The target was elongation factor P from Acidobacteriota.

Target sequence: MSCRPASFLYNDAHGFHFMDEKSYDQATFSEDAVDADRGYLKEGGSLQVLKYNGNPVSLQLPQYVELAVVSADLGLRGDTAAGVATKQATLETGLSVRVPLFIKEGELVRVNTQTGEVAGRA

Starting binder: NPAEDARLRAQIRQLIREIERLIRQFSRAERQRKMRALQQLMERAGGADPRTRKRAFKVLLRFLRLLKRDQ

The predicted pose of the binder on its target:
Amino acid sequence: MSCRPASFLYNDAHGFHFMDEKSYDQATFSEDAVDADRGYLKEGGSLQVLKYNGNPVSLQLPQYVELAVVSADLGLRGDTAAGVATKQATLETGLSVRVPLFIKEGELVRVNTQTGEVAGRA
Amino acid sequence: NPAEDARLRAQIRQLIREIERLIRQFSRAERQRKMRALQQLMERAGGADPRTRKRAFKVLLRFLRLLKRDQ
Repeated sequence: MSCRPASFLYNDAHGFHFMDEKSYDQATFSEDAVDADRGYLKEGGSLQVLKYNGNPVSLQLPQYVELAVVSADLGLRGDTAAGVATKQATLETGLSVRVPLFIKEGELVRVNTQTGEVAGRA
Repeated sequence: NPAEDARLRAQIRQLIREIERLIRQFSRAERQRKMRALQQLMERAGGADPRTRKRAFKVLLRFLRLLKRDQ
């Protein structure tokens, strides 16, 4: 088993395409192999590709990724009673998350890839 | 859109020239490996439709950014 630094390039009808950041070799993962991780794959984003006997077998996401907000609620919804207000937003990858009310469309947020929660403004 | 695709082809040619210029700044052994990688990326882009050309452009741009990082 070896872990290789890689960049996510794009997805198409053939799958999700990655490039090793040192060798420049490309690897392709099926949609099923990427599964829930797709929401954290930003074009040009860095991650690790796990290999077994030279074959790509899985992805290893960084703890945090920075993703842009492409749409967000108007902030008309209040929080419950906790004193912390959040609103729904959709990120550039299609991921749906809760963000603080001050976050606007076009801004970058840090997302914890293990929990799916926004950790703050990037 | 034929005009947009023509601009994209020109951008790709310019990007390739920039990549080649940067590769020449590496050691002889590294130049060979990097030039082979560029050739493979260009072969995948050759004769492609506009959608495939857009993807080729993104790959070449990422390659350039990695070269600049490693410089």

All structures and binding changes described here were predicted by computation, and none was confirmed by measurement.

The first round tried R69N, with which the binder was predicted to bind more loosely. On binder helix 3, Arg69 had formed a salt bridge with the target's Glu21, despite lying near the like-charged Lys22. Asparagine is shorter and neutral, so it could not replace that pairing, and the variant could not be placed reliably on the target.

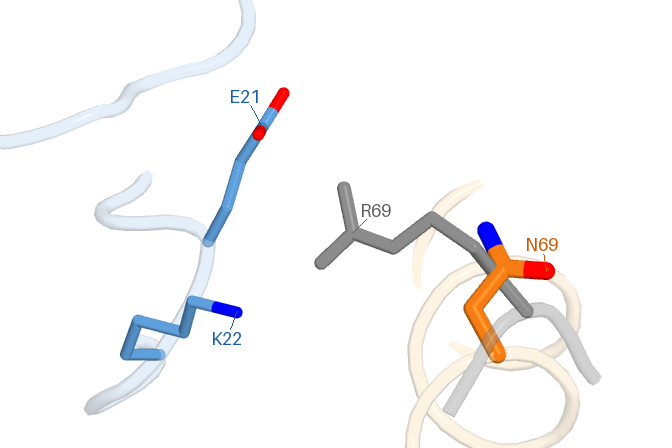
R69N beside the target's Glu21 and Lys22, with the old side chain gray, the new one orange and target residues blue. Here and below, any dashes link polar atoms that lie close in one sampled model; only those that persist from model to model count as bonds in the text.

A37G was likely a major setback. Ala37, on binder helix 2, had rested against the target's Tyr24, whereas the glycine variant had no dependable binding position. Glycine removes the methyl group and tends to loosen helices, and either effect could have contributed.

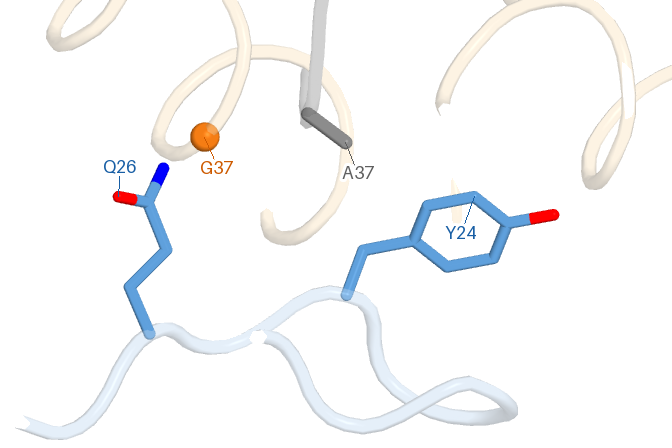
A37G with the target's Tyr24 and Gln26.

R69Y was evaluated next, and the prediction was unfavorable. Tyrosine restored some length at this binder position but offered no positive charge to the target's Glu21. The variant's placement was again uncertain, but the result suggested that size could not substitute for the salt bridge.

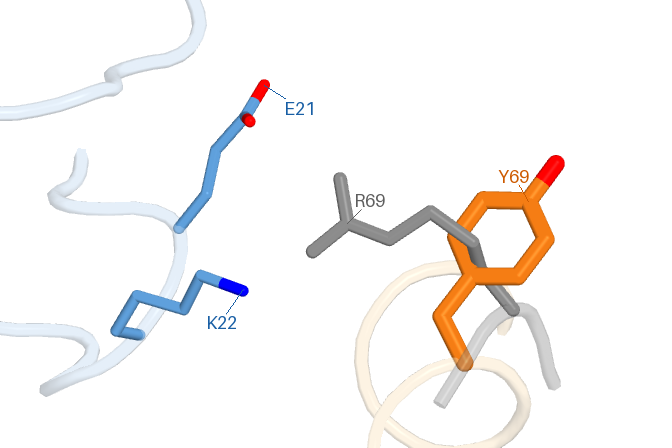
R69Y with the target's Glu21 and Lys22.

Following R55W, the binder was expected to bind far less tightly. Arg55, on binder helix 3, had lain against the target's Tyr10 and Asp12 and formed a salt bridge with the latter. No trustworthy complex emerged with tryptophan, whose rigid, uncharged ring probably suited this acidic spot poorly.

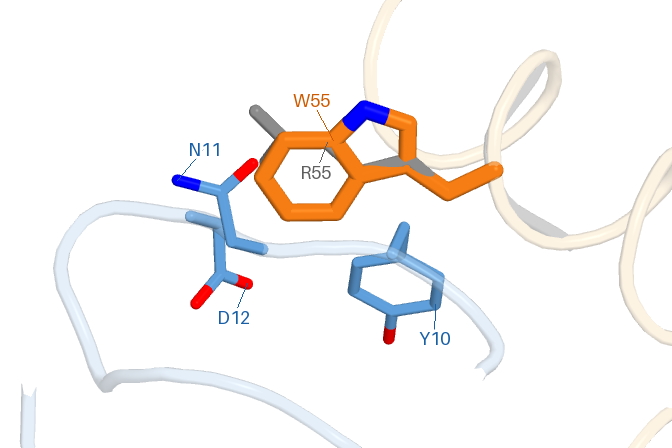
R55W, laid onto the earlier design's pose, with the target's Tyr10, Asn11 and Asp12.

With R55T, modelled binding was looser, and the binder's position was unresolved. Threonine has neither the reach to cover the target's Tyr10 as arginine had nor the charge to pair with Asp12. Since both a large and a small neutral residue fared worse, the arginine's charge probably mattered.

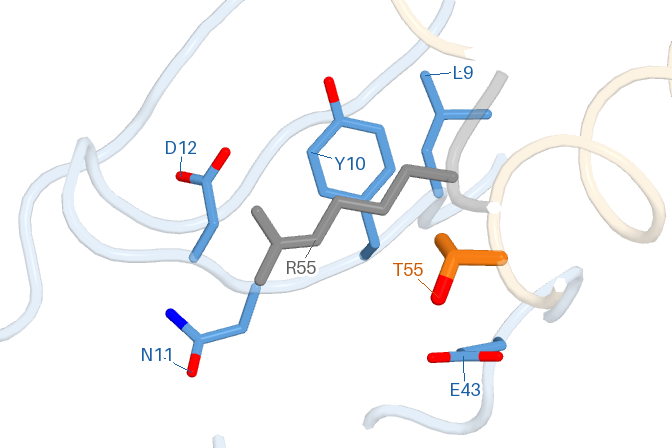
R55T with the target's Leu9, Tyr10, Asn11, Asp12 and Glu43.

V59T was likely a step backward. Val59, on binder helix 3, had nestled against Leu9 and Tyr10 on a target strand. Threonine keeps the shape but trades a methyl for a hydroxyl, which is costly to bury against nonpolar surface. That explanation was plausible, although the variant gave no reliable complex to inspect.

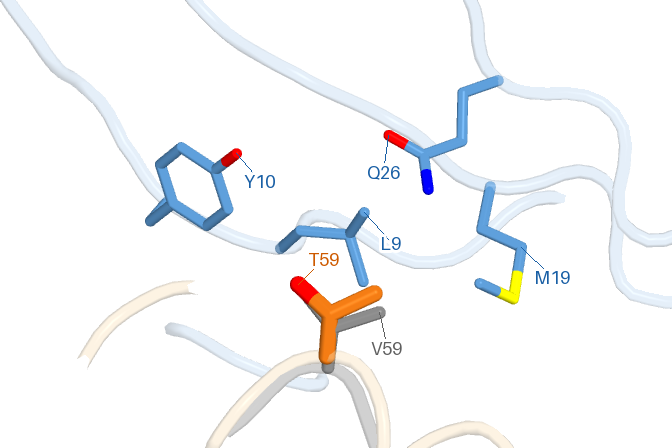
V59T with the target's Leu9, Tyr10, Met19 and Gln26.

For R33L, the computed verdict on binding was strongly favorable. Arg33, on binder helix 2, had only grazed the target's Lys22, another positive residue. Leucine instead settled against the target's Tyr24, and the binder's Lys34 added packing to its hydrogen bond with that tyrosine. Better coverage of the ring, perhaps helped by less charge repulsion, probably explained the gain. R33L was carried into the working design.

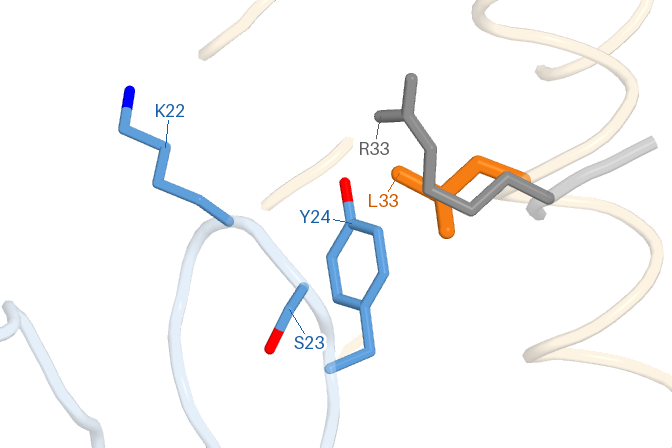
R33L with the target's Lys22, Ser23 and Tyr24.

After L67I, the binder was predicted to hold the target less tightly than the working design. Leu67, on binder helix 3, had brushed the target's Tyr24, while isoleucine made no lasting contact. The binder's Leu66 gained packing against Tyr24 and its Asp70 gained a hydrogen bond there, so the contacts did not readily explain the decline. Isoleucine's branching near the backbone may have suited the helix less well.

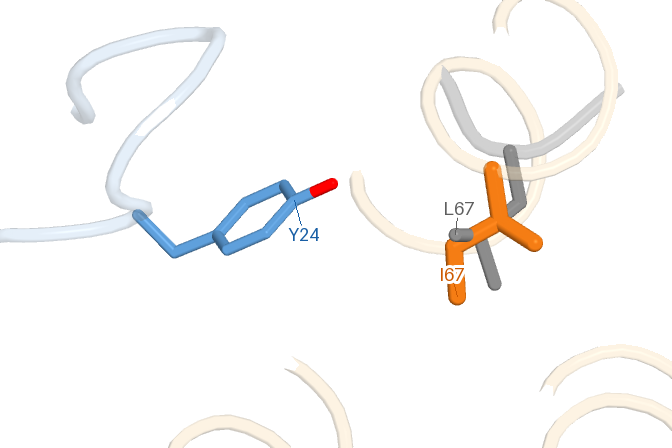
L67I with the target's Tyr24.

With D70N in place, predicted binding was much weaker. Asp70, at the end of binder helix 3, had made only glancing contact with the target's Glu21, Lys22 and Tyr24. Asparagine hydrogen-bonded to the Glu21 backbone, Lys22 and Tyr24. The binder's Leu41 also gained contact with the target's Met19, as did its Leu66 and Leu67 with Tyr24. However, the binder lost the hydrogen bond from Lys34 to Tyr24, along with the packing of Lys58 against Glu43 and of Arg62 against Met19. The new contacts may have come at the price of a less favorable overall fit.

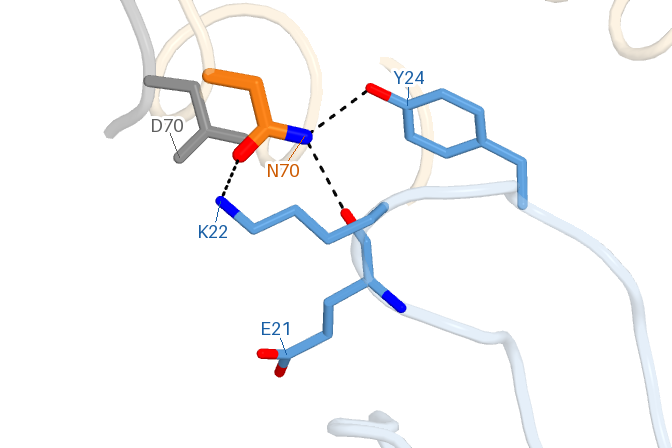
D70N with the target's Glu21, Lys22 and Tyr24.

A56R was likely a severe setback. Neither alanine nor arginine at this position on binder helix 3 touched the target consistently, so contacts offered no explanation. The larger, charged side chain may have disturbed the binder's own fold.

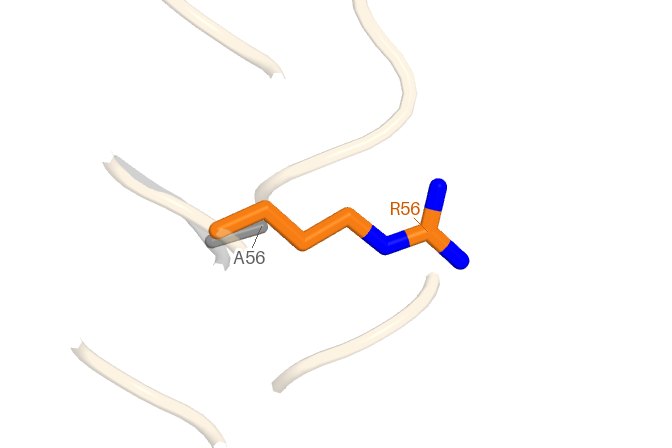
A56R, with no target residue close enough to be drawn.

The assessment of K34P predicted a strongly unfavorable effect. Lys34, on binder helix 2, had both hydrogen-bonded to the target's Tyr24 and lain against it. Proline cannot donate that bond and tends to kink helices, so it may have displaced neighboring contacts too. No credible binding arrangement was found.

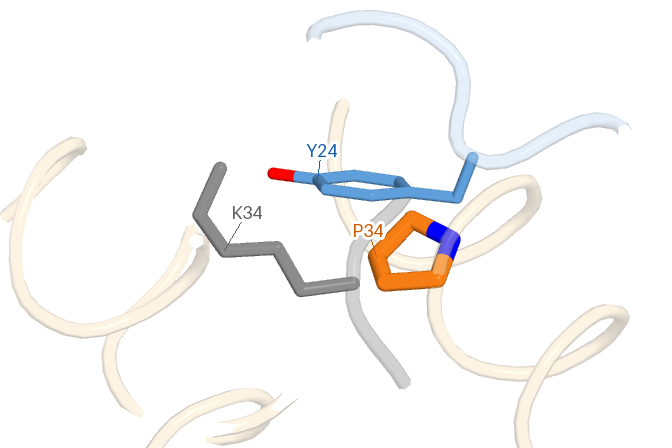
K34P with the target's Tyr24.

Following A37G, now tried with Leu33 present, the binder was again expected to bind far less tightly. Glycine kept only a faint touch on the target's Tyr24, where alanine had packed. The binder's Arg44 gained packing against the target's Gln26, but its Lys58 lost packing against Glu43 and its Arg62 against Leu9 and Met19. The alanine methyl thus seemed to help seat both helices.

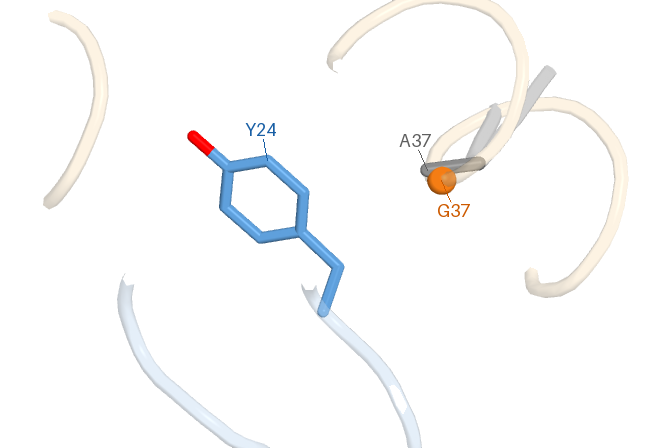
A37G with the target's Tyr24.

With Q14A, the binder was predicted to bind about as before. This position on binder helix 1 had no persistent target contact with either side chain. The binder's Leu66 picked up contact with the target's Tyr24 without evident benefit, and the mutation was not kept.

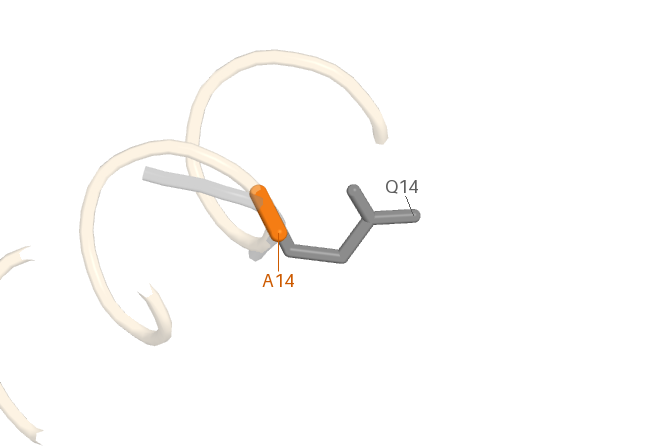
Q14A, with no target residue near enough to be shown.

R69W was likely a large step backward. The binder lost Arg69's salt bridge to the target's Glu21, and tryptophan found no stable contact in exchange, although the binder's Leu66 again reached the target's Tyr24. Together with the asparagine and tyrosine results, this pointed to a need for positive charge here, even with the target's Lys22 nearby.

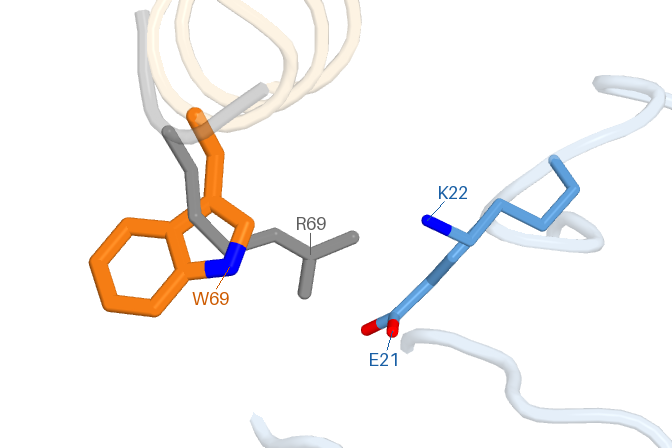
R69W with the target's Glu21 and Lys22.

When A37L was evaluated, the prediction was sharply unfavorable. The binder's Ala37 had fitted against the target's Tyr24, and the leucine variant could not be positioned with confidence. Since glycine had also fared badly, the space probably accommodated a methyl group and little more.

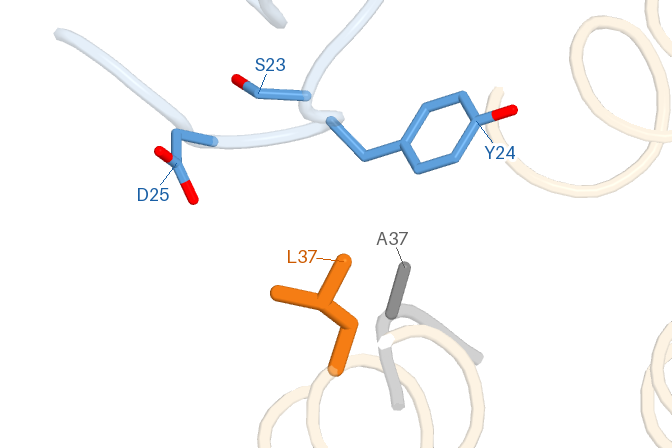
A37L with the target's Ser23, Tyr24 and Asp25.

Following R62I, the binder was expected to bind more tightly. Arg62, on binder helix 3, had formed a salt bridge with the target's Glu21 and hydrogen bonds to Ser7, Ser46 and the Gly44 backbone, while lying against Ser7, Leu9, Met19 and Gly44. Isoleucine retained only the packing against Leu9 and Gly44, and the binder's Phe63 gained contact with Met19. Arginine's polar bonds may not have repaid the cost of stripping water from its charge, making a compact hydrophobe the better fit. R62I joined the working design.

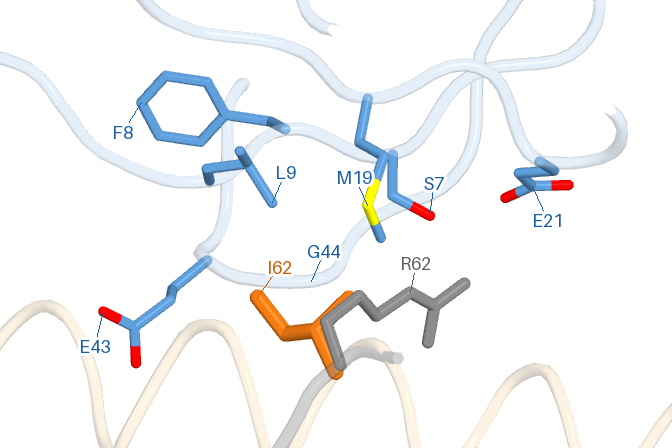
R62I with the target's Ser7, Phe8, Leu9, Met19, Glu21, Glu43 and Gly44.

With F63W, modelled binding was much looser. Phe63, on binder helix 3, had spanned the target's Met19 and Tyr24, but tryptophan kept only the Tyr24 contact. Its larger ring probably could not adopt an orientation that served both.

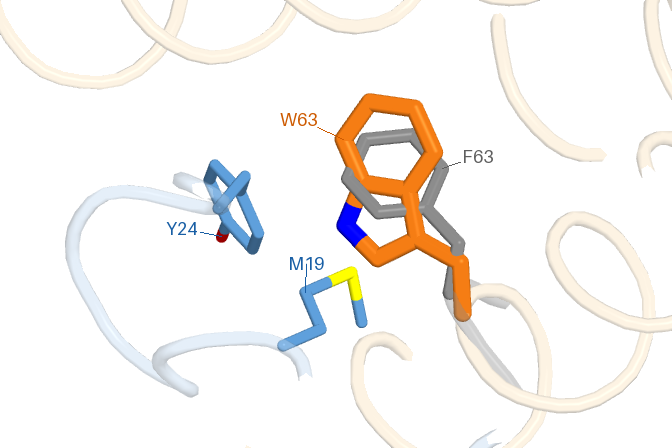
F63W with the target's Met19 and Tyr24.

The best design overall carried R33L and R62I. It was predicted to bind far better than the starting binder, with a confidently modelled interface.

Final binder: NPAEDARLRAQIRQLIREIERLIRQFSRAERQLKMRALQQLMERAGGADPRTRKRAFKVLLIFLRLLKRDQ

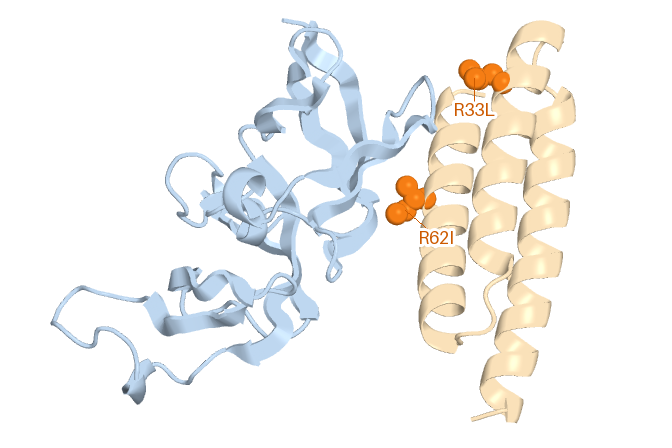
The whole final complex, with the target pale blue, the binder pale orange and the side chains that differ from the start as orange spheres.

The predictions favored a closely fitted, largely nonpolar center. Around the target's Tyr24, the binder did best with leucine at 33, a hydrogen-bonding lysine at 34, alanine at 37 and a phenylalanine at 63 that also reached Met19. The target's Leu9 patch suited compact hydrophobes, with the binder's Val59 extending to Tyr10 and its Ile62 to Gly44.

Around that center, the predictions favored long, positive side chains facing acidic ones: binder Arg55 with target Asp12, and binder Arg69 with target Glu21. The binder's Arg44, Lys58 and Leu66 also contacted the target's Gln26, Glu43 and Glu21, respectively, but were never varied.

The binder changes to avoid, by these predictions, were neutral residues at 55 or 69, a polar group at 59, shrinking or enlarging Ala37, a larger ring at 63 and proline at 34. Ala56, Leu67 and Asp70 were also best left alone despite little or no target contact. Extra polar bonds were no guarantee of tighter predicted binding, since D70N added them and fell back, while R62I gave them up and improved.